Q: The target is a DUF4268 domain-containing protein: MSHMPILDSFRHWMQQEQKWLQRSCITTEERKQDDTLCNDDSFEPFIGYIHESKKAIGQVTLWVSRQMEFEVINLATEERLLWTYVEQIEEQEASFKKILEPYFDALQSGDKV

The starting binder is an antibody Fv: VH: QVQLQESGPGLVKPSETLSLTCTVSGFTSKSYTIHWVRQAPGKGLEWLGVITASENTYYNTPFTSRLTISVDTSKNQFSLKLSSVTAADTAVYYCARRDLGFSIHWGQGTLVTVSS VL: EIVLTQSPDFQSVTPKEKVTITCRASQSVEIYLHWYQQKPDQSPKLLIKHASVLLSGIPSRFSGSGSGTDFTLTINSLEAEDAATYYCQQDNSNPETFGQGTKLEIK

The predicted pose of the binder on its target:
Amino acid sequence: MSHMPILDSFRHWMQQEQKWLQRSCITTEERKQDDTLCNDDSFEPFIGYIHESKKAIGQVTLWVSRQMEFEVINLATEERLLWTYVEQIEEQEASFKKILEPYFDALQSGDKV
Amino acid sequence: QVQLQESGPGLVKPSETLSLTCTVSGFTSKSYTIHWVRQAPGKGLEWLGVITASENTYYNTPFTSRLTISVDTSKNQFSLKLSSVTAADTAVYYCARRDLGFSIHWGQGTLVTVSS
Amino acid sequence: EIVLTQSPDFQSVTPKEKVTITCRASQSVEIYLHWYQQKPDQSPKLLIKHASVLLSGIPSRFSGSGSGTDFTLTINSLEAEDAATYYCQQDNSNPETFGQGTKLEIK
């Protein structure tokens, strides 16, 4: 277990969502933090995911500070469908689902939300 | 870590074609863009164009007839060709890779001088 | 084409002062406006993305605000190392564009 409970909660929630994501034909890849980053002044632990559907690709990042960023791009047109930045999120699992609803909606539809 | 290095001749004669290569290494995703940006001495940054992971290209309006951006995916090399150059094309040329979340990495830039 | 106009073009400033640089877009770029710092003989360095999101490793004295057409970069207490040229950039629409730059010098 990591010393960062919010990141562990998000990873756990994402694991719980895998059955639904797979049924929706959305793949999930955990993004690896680059060990060789040289910007040490404000290096902040995060957990990130890349999601891909037939229509779109998305990225979500959650930092230990409880900031979250996500973006979705249409694969065919390369148009940005969504960008959102949340300055502080709650740890509750229902909070993740509500916050990321437009993210997964854009992934499934390939349209702006 | 993503790294970019521009290379090409530093001197090009007027009316000839400027040809540059950007070699990209490090982690990559399926969705990225490679941008070319130039900066004439003492001047500001000028966006030239972009090539996407799907090899779609978009060029800045003044360059549509002279500029070609391409990729050799077997070598992770991106090319810029600018035809019919004049002294006005003297600049430092940059390539930059942009990934999701506006994660951007710049090359060091290479000076190209157009002179007889 | 979206024209980005920065103000001022040039400013000579005393250390520890607050510096404000503006960028106005000829049409809305929503929040897709980014700020770069460039020192002589260096590549541009991204400071702030999406109007207000500070990049890792950038000092907290830098901040950004705005949406639509009006954007501001603020340096709350200028340090000598902040002497540079600052550019805004938009990627809301192709072609992407840069502002003309704002050069900051230390008195």

How does it sit?

A: All structures and outcomes here are computed, not measured. H: and L: mark the binder's heavy and light chains, target residues have no prefix, and numbering is sequential along each chain.

The binder covers several strands and nearby loops. H:S31 rests on I57, and H:L100 on I57, Q59 and I73. H:T52, H:S54 and H:N56 hydrogen-bond to E78. L:I31, L:H50 and L:V53 gather around W83. Salt bridges join H:K30 to E52, L:K49 to E69 and L:D91 to R80.

Q: In CDR-H1, H:S31 touches I57. What happens to affinity with the swap H:S31I?

A: Predicted affinity rises, and this becomes the working design. Isoleucine keeps I57 and reaches L75, probably covering this hydrophobic patch better, although H:L100 loses its I57 contact.

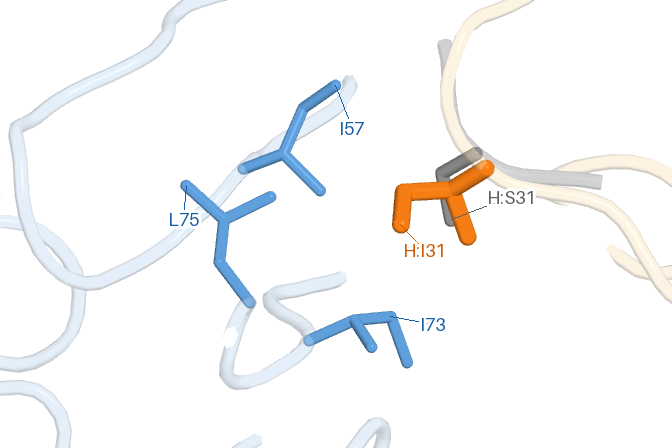
H:S31I near I57, I73 and L75, with the old side chain gray, the new one orange and target residues blue. Each close-up shows one of several predicted models, with close polar atoms joined by dashes; only those that persist from model to model count as bonds in the text.

Q: H:A53 in CDR-H2 grazes E78. Does H:A53S improve, impair or maintain binding?

A: It likely maintains predicted binding, so alanine stays. Serine also only grazes E78, and its hydroxyl apparently adds little.

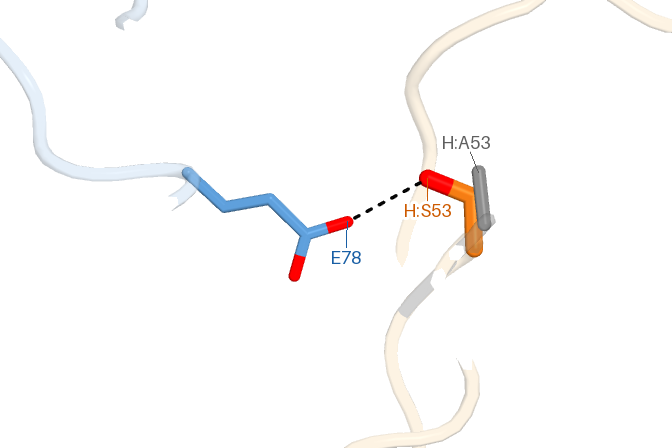
H:A53S beside target E78.

Q: H:T52 lies against E78 and hydrogen-bonds to it. What if we go with H:T52A?

A: Predicted binding gets much weaker, and no reliable pose emerges. Losing the hydroxyl that bonds to E78 is a plausible cause.

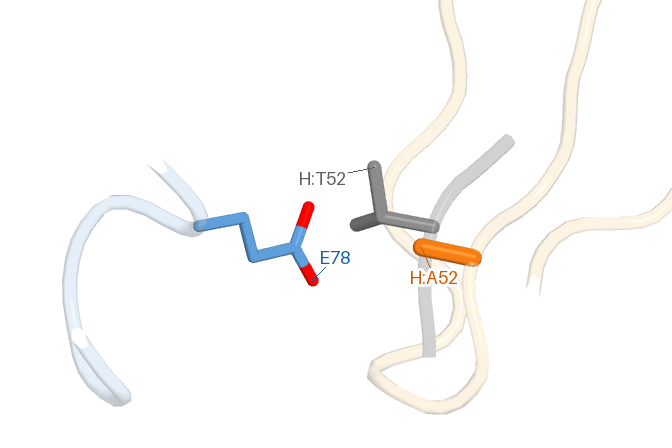
H:T52A beside target E78.

Q: In CDR-H3, H:L100 contacts Q59 and I73, with a backbone hydrogen bond to Q59. Is the target held less tightly after H:L100V?

A: Yes, far less tightly in the prediction, with no dependable pose. Valine may be too short to fill leucine's place against the strands.

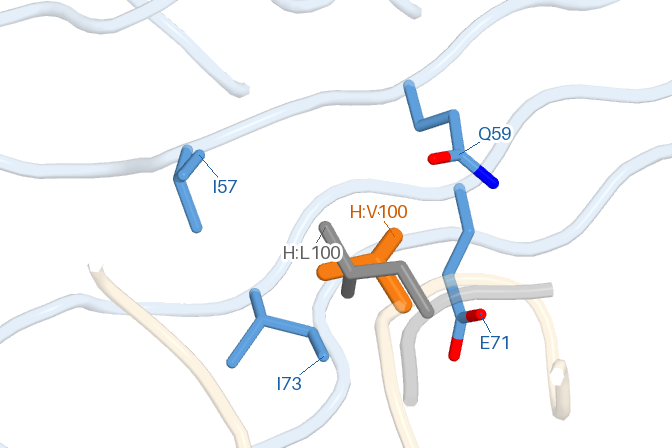
H:L100V among target I57, Q59, E71 and I73.

Q: L:V53 in CDR-L2 sits against W83 and Y85. Is L:V53Q bad news for binding?

A: Yes, the prediction is very bad news. The binder cannot be placed confidently, perhaps because a polar amide suits these aromatic rings poorly.

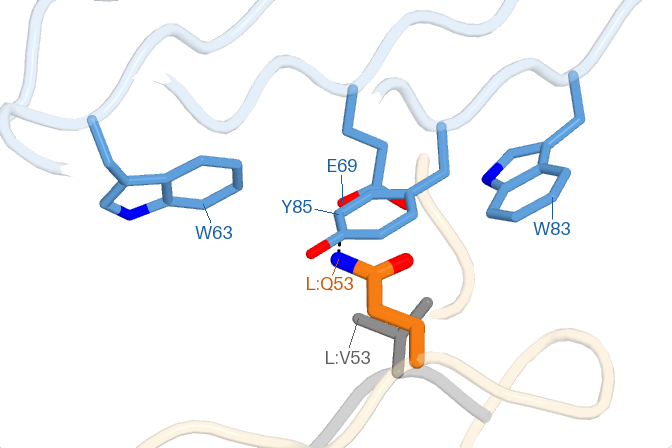
L:V53Q with target W63, E69, W83 and Y85.

Q: H:G101 in CDR-H3 makes a backbone hydrogen bond to E71. Does H:G101I favour binding or disfavour it?

A: It disfavours predicted binding, so glycine stays. Isoleucine keeps the bond and adds packing against Q59, E69, F70 and E71. Those contacts don't explain the loss, but branching next to the backbone may strain the loop.

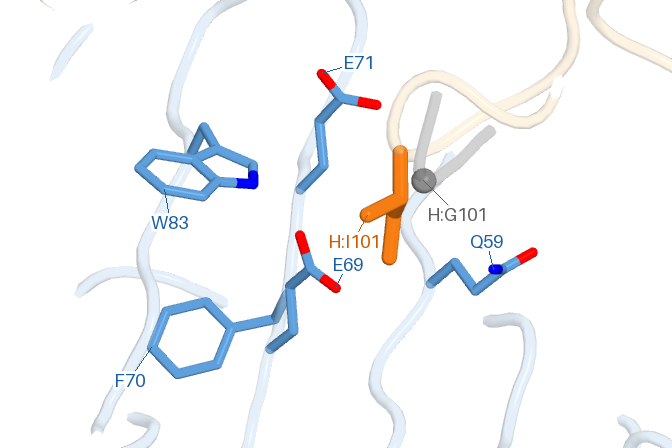
H:G101I among target Q59, E69, F70 and E71.

Q: Back at H:T52, which touches and hydrogen-bonds to E78, what does H:T52S do to affinity?

A: Computed affinity holds steady, and threonine stays. Serine gives up the packing but keeps the bond. Set beside the alanine round, this suggests the hydroxyl matters more than the methyl.

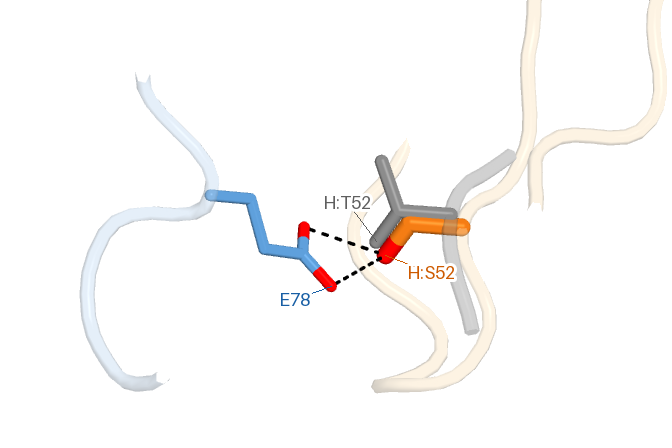
H:T52S beside target E78.

Q: L:N92 in CDR-L3 brushes R80. What is the estimate for L:N92W?

A: It is expected to impair binding and is dropped. Tryptophan still only brushes R80, so the contacts offer no clear explanation.

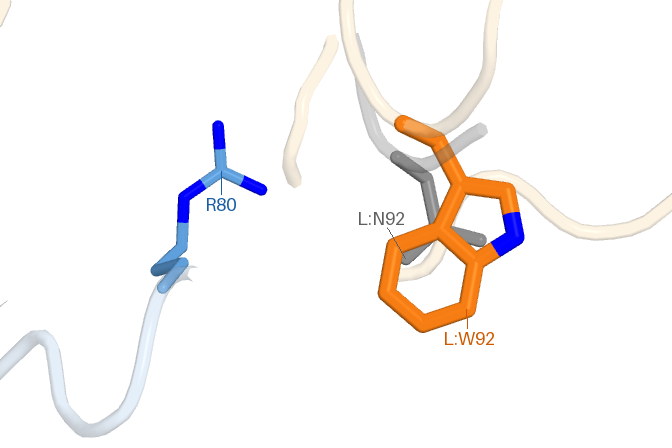
L:N92W beside target R80.

Q: In the working design, H:N56 of CDR-H2 has only marginal contact with E78. What happens with H:N56G?

A: Modelled binding gets much weaker, with no trustworthy pose. So slight a contact hardly accounts for that, but glycine may loosen the loop that holds E78.

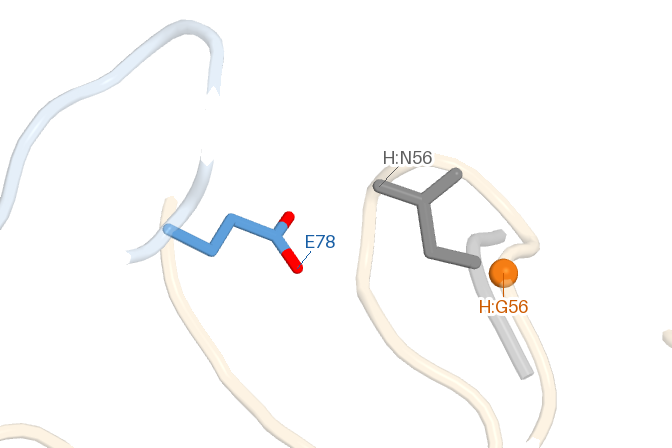
H:N56G beside target E78.

Q: L:I31 in CDR-L1 leans on W83. Does L:I31M loosen the grip?

A: No, predicted binding is about equally tight, and the working design is unchanged. Methionine also meets W83, apparently offering a comparable nonpolar surface.

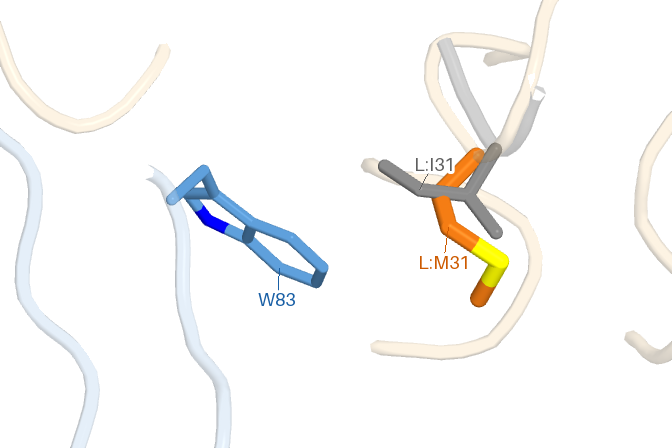
L:I31M beside target W83.

Q: H:F102 in CDR-H3 scarcely reaches E71. Is H:F102D bad news?

A: Yes, predicted binding is far worse, and the pose is uncertain. The ring may support the loop, and aspartate could also bring an unwelcome negative charge toward E71.

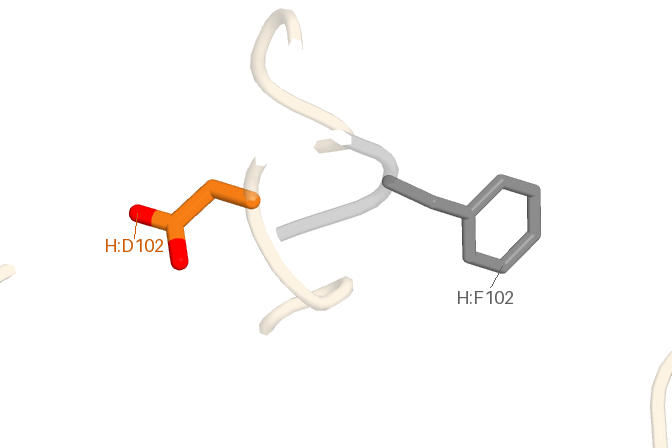
H:F102D laid onto the earlier design's pose, with no target residue close enough to draw.

Q: H:I31 now covers I57 and L75. Does H:I31L favour binding?

A: It disfavours it in the prediction, so isoleucine stays. Leucine touches I73 as well as I57 and L75, yet isoleucine's shape presumably fits the patch better.

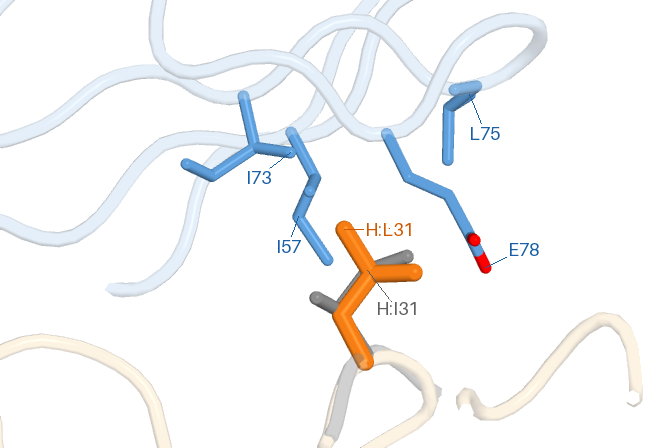
H:I31L among target I57, I73, L75 and E78.

Q: Returning to H:F102 and its faint contact with E71, what happens to affinity with H:F102T?

A: Predicted affinity falls, and phenylalanine stays. Threonine's contact with E71 is just as faint. Since an uncharged replacement also hurts, the ring probably has a structural role within the binder.

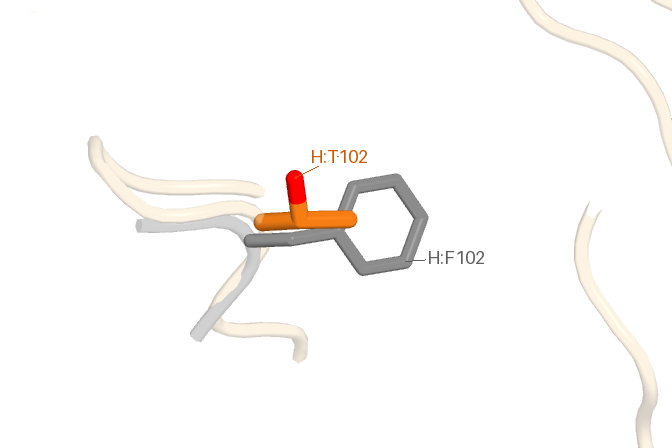
H:F102T, with no target residue close enough to draw.

Q: H:F27 in CDR-H1 has no consistent target contact. Does H:F27L improve, impair or maintain binding?

A: It is expected to maintain binding and is not carried forward. Leucine finds no steady partner on the target either, which may be why little changes.

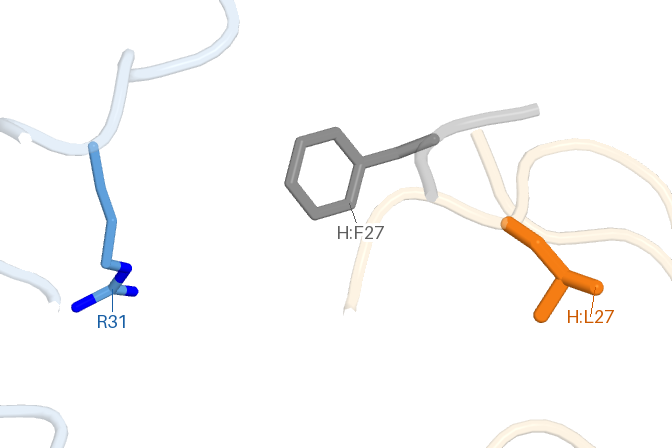
H:F27L with target R31.

Q: L:V53 rests on W83 and Y85. What if this round uses L:V53I?

A: Modelled binding is roughly unchanged, so valine stays. Isoleucine meets both rings too. Given the glutamine result, nonpolar character seems to be what counts.

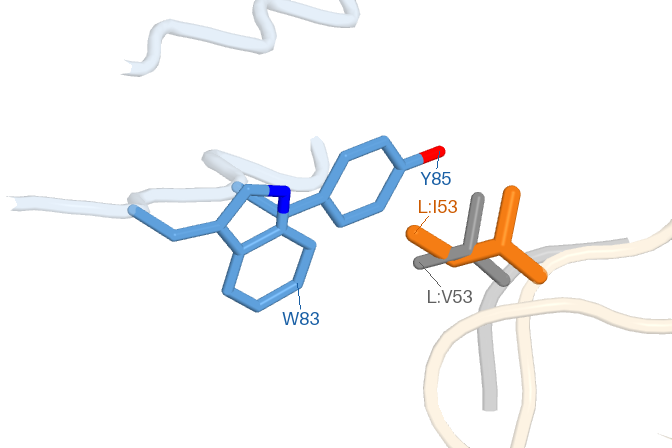
L:V53I beside target W83 and Y85.

Q: L:I31 still contacts W83. Is the target bound less tightly after L:I31V?

A: No, more tightly by prediction, and the swap joins H:S31I in the working design. Valine keeps the same partner, so the contacts don't explain the gain. A smaller side chain may settle more easily against the ring.

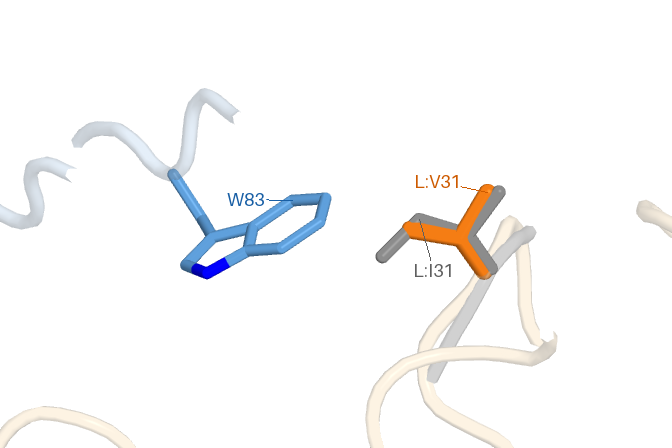
L:I31V beside target W83.

Q: Its neighbour L:Y32 lies against R80 and now hydrogen-bonds to it. Is L:Y32K bad news?

A: Yes, predicted binding drops sharply, and tyrosine stays. Lysine puts a positive charge near R80, probably replacing favourable contacts with repulsion. L:V53 also loses its contact with W83.

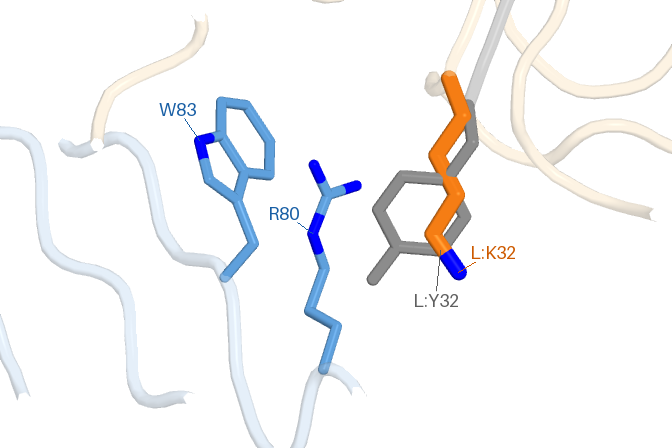
L:Y32K with target R80 and W83.

Q: H:G101 still has its backbone bond to E71. Does H:G101L favour binding or disfavour it?

A: It favours predicted binding and enters the working design. Leucine keeps the bond and nestles against Q59, E69, F70 and E71, while H:L100 gains contact with E71. Isoleucine reaches the same residues yet does worse, so leucine's branching farther from the backbone may let it fill the space without strain.

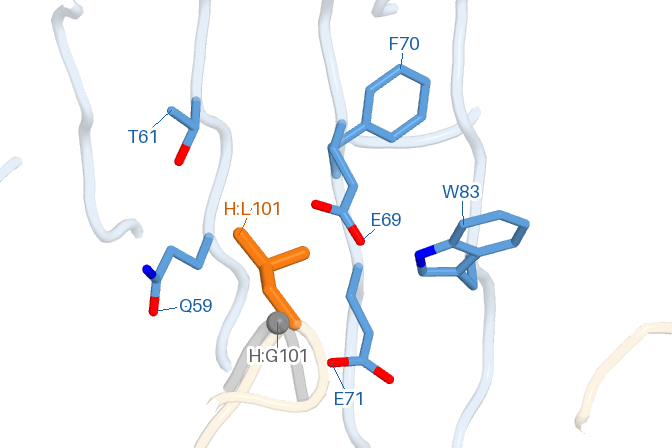
H:G101L among target Q59, E69, F70 and E71.

Q: Which design is best overall?

A: The one carrying H:S31I + H:G101L + L:I31V. Its predicted binding is far better than the start's, and its interface is modelled with confidence.

Its sequence is: VH: QVQLQESGPGLVKPSETLSLTCTVSGFTSKIYTIHWVRQAPGKGLEWLGVITASENTYYNTPFTSRLTISVDTSKNQFSLKLSSVTAADTAVYYCARRDLLFSIHWGQGTLVTVSS VL: EIVLTQSPDFQSVTPKEKVTITCRASQSVEVYLHWYQQKPDQSPKLLIKHASVLLSGIPSRFSGSGSGTDFTLTINSLEAEDAATYYCQQDNSNPETFGQGTKLEIK

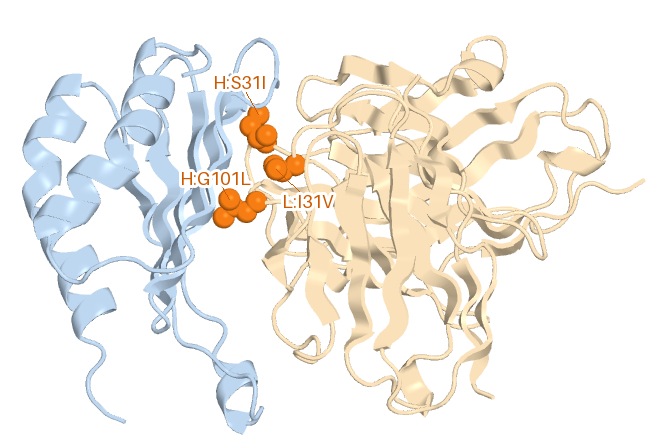
The final complex, with the target pale blue, the binder pale orange and side chains that differ from the start as orange spheres.

Q: What does this target want from a binder?

A: The predictions favour nonpolar side chains of the right shape: H:I31 on I57 and L75, and H:L100 and H:L101 across the strands around Q59 and E71. The aromatic patch suits L:V31 against W83, with valine or isoleucine at L:53 against W83 and Y85.

Around these, they favour a hydroxyl at H:52 for E78 and L:Y32 against R80. The best design also keeps hydrogen bonds from H:S54 to E78 and L:H50 to W83, plus the salt bridges of H:K30, L:K49 and L:D91, though no swap tests them.

They argue against positive charge beside R80, a polar amide at L:53, tryptophan at L:92, and branching next to the backbone at H:100 or H:101. H:N56 and H:F102 are best kept despite scarcely meeting the target. Extra contacts alone are no guide, since isoleucine beats leucine at H:31 even with fewer partners, and the preference reverses at H:101.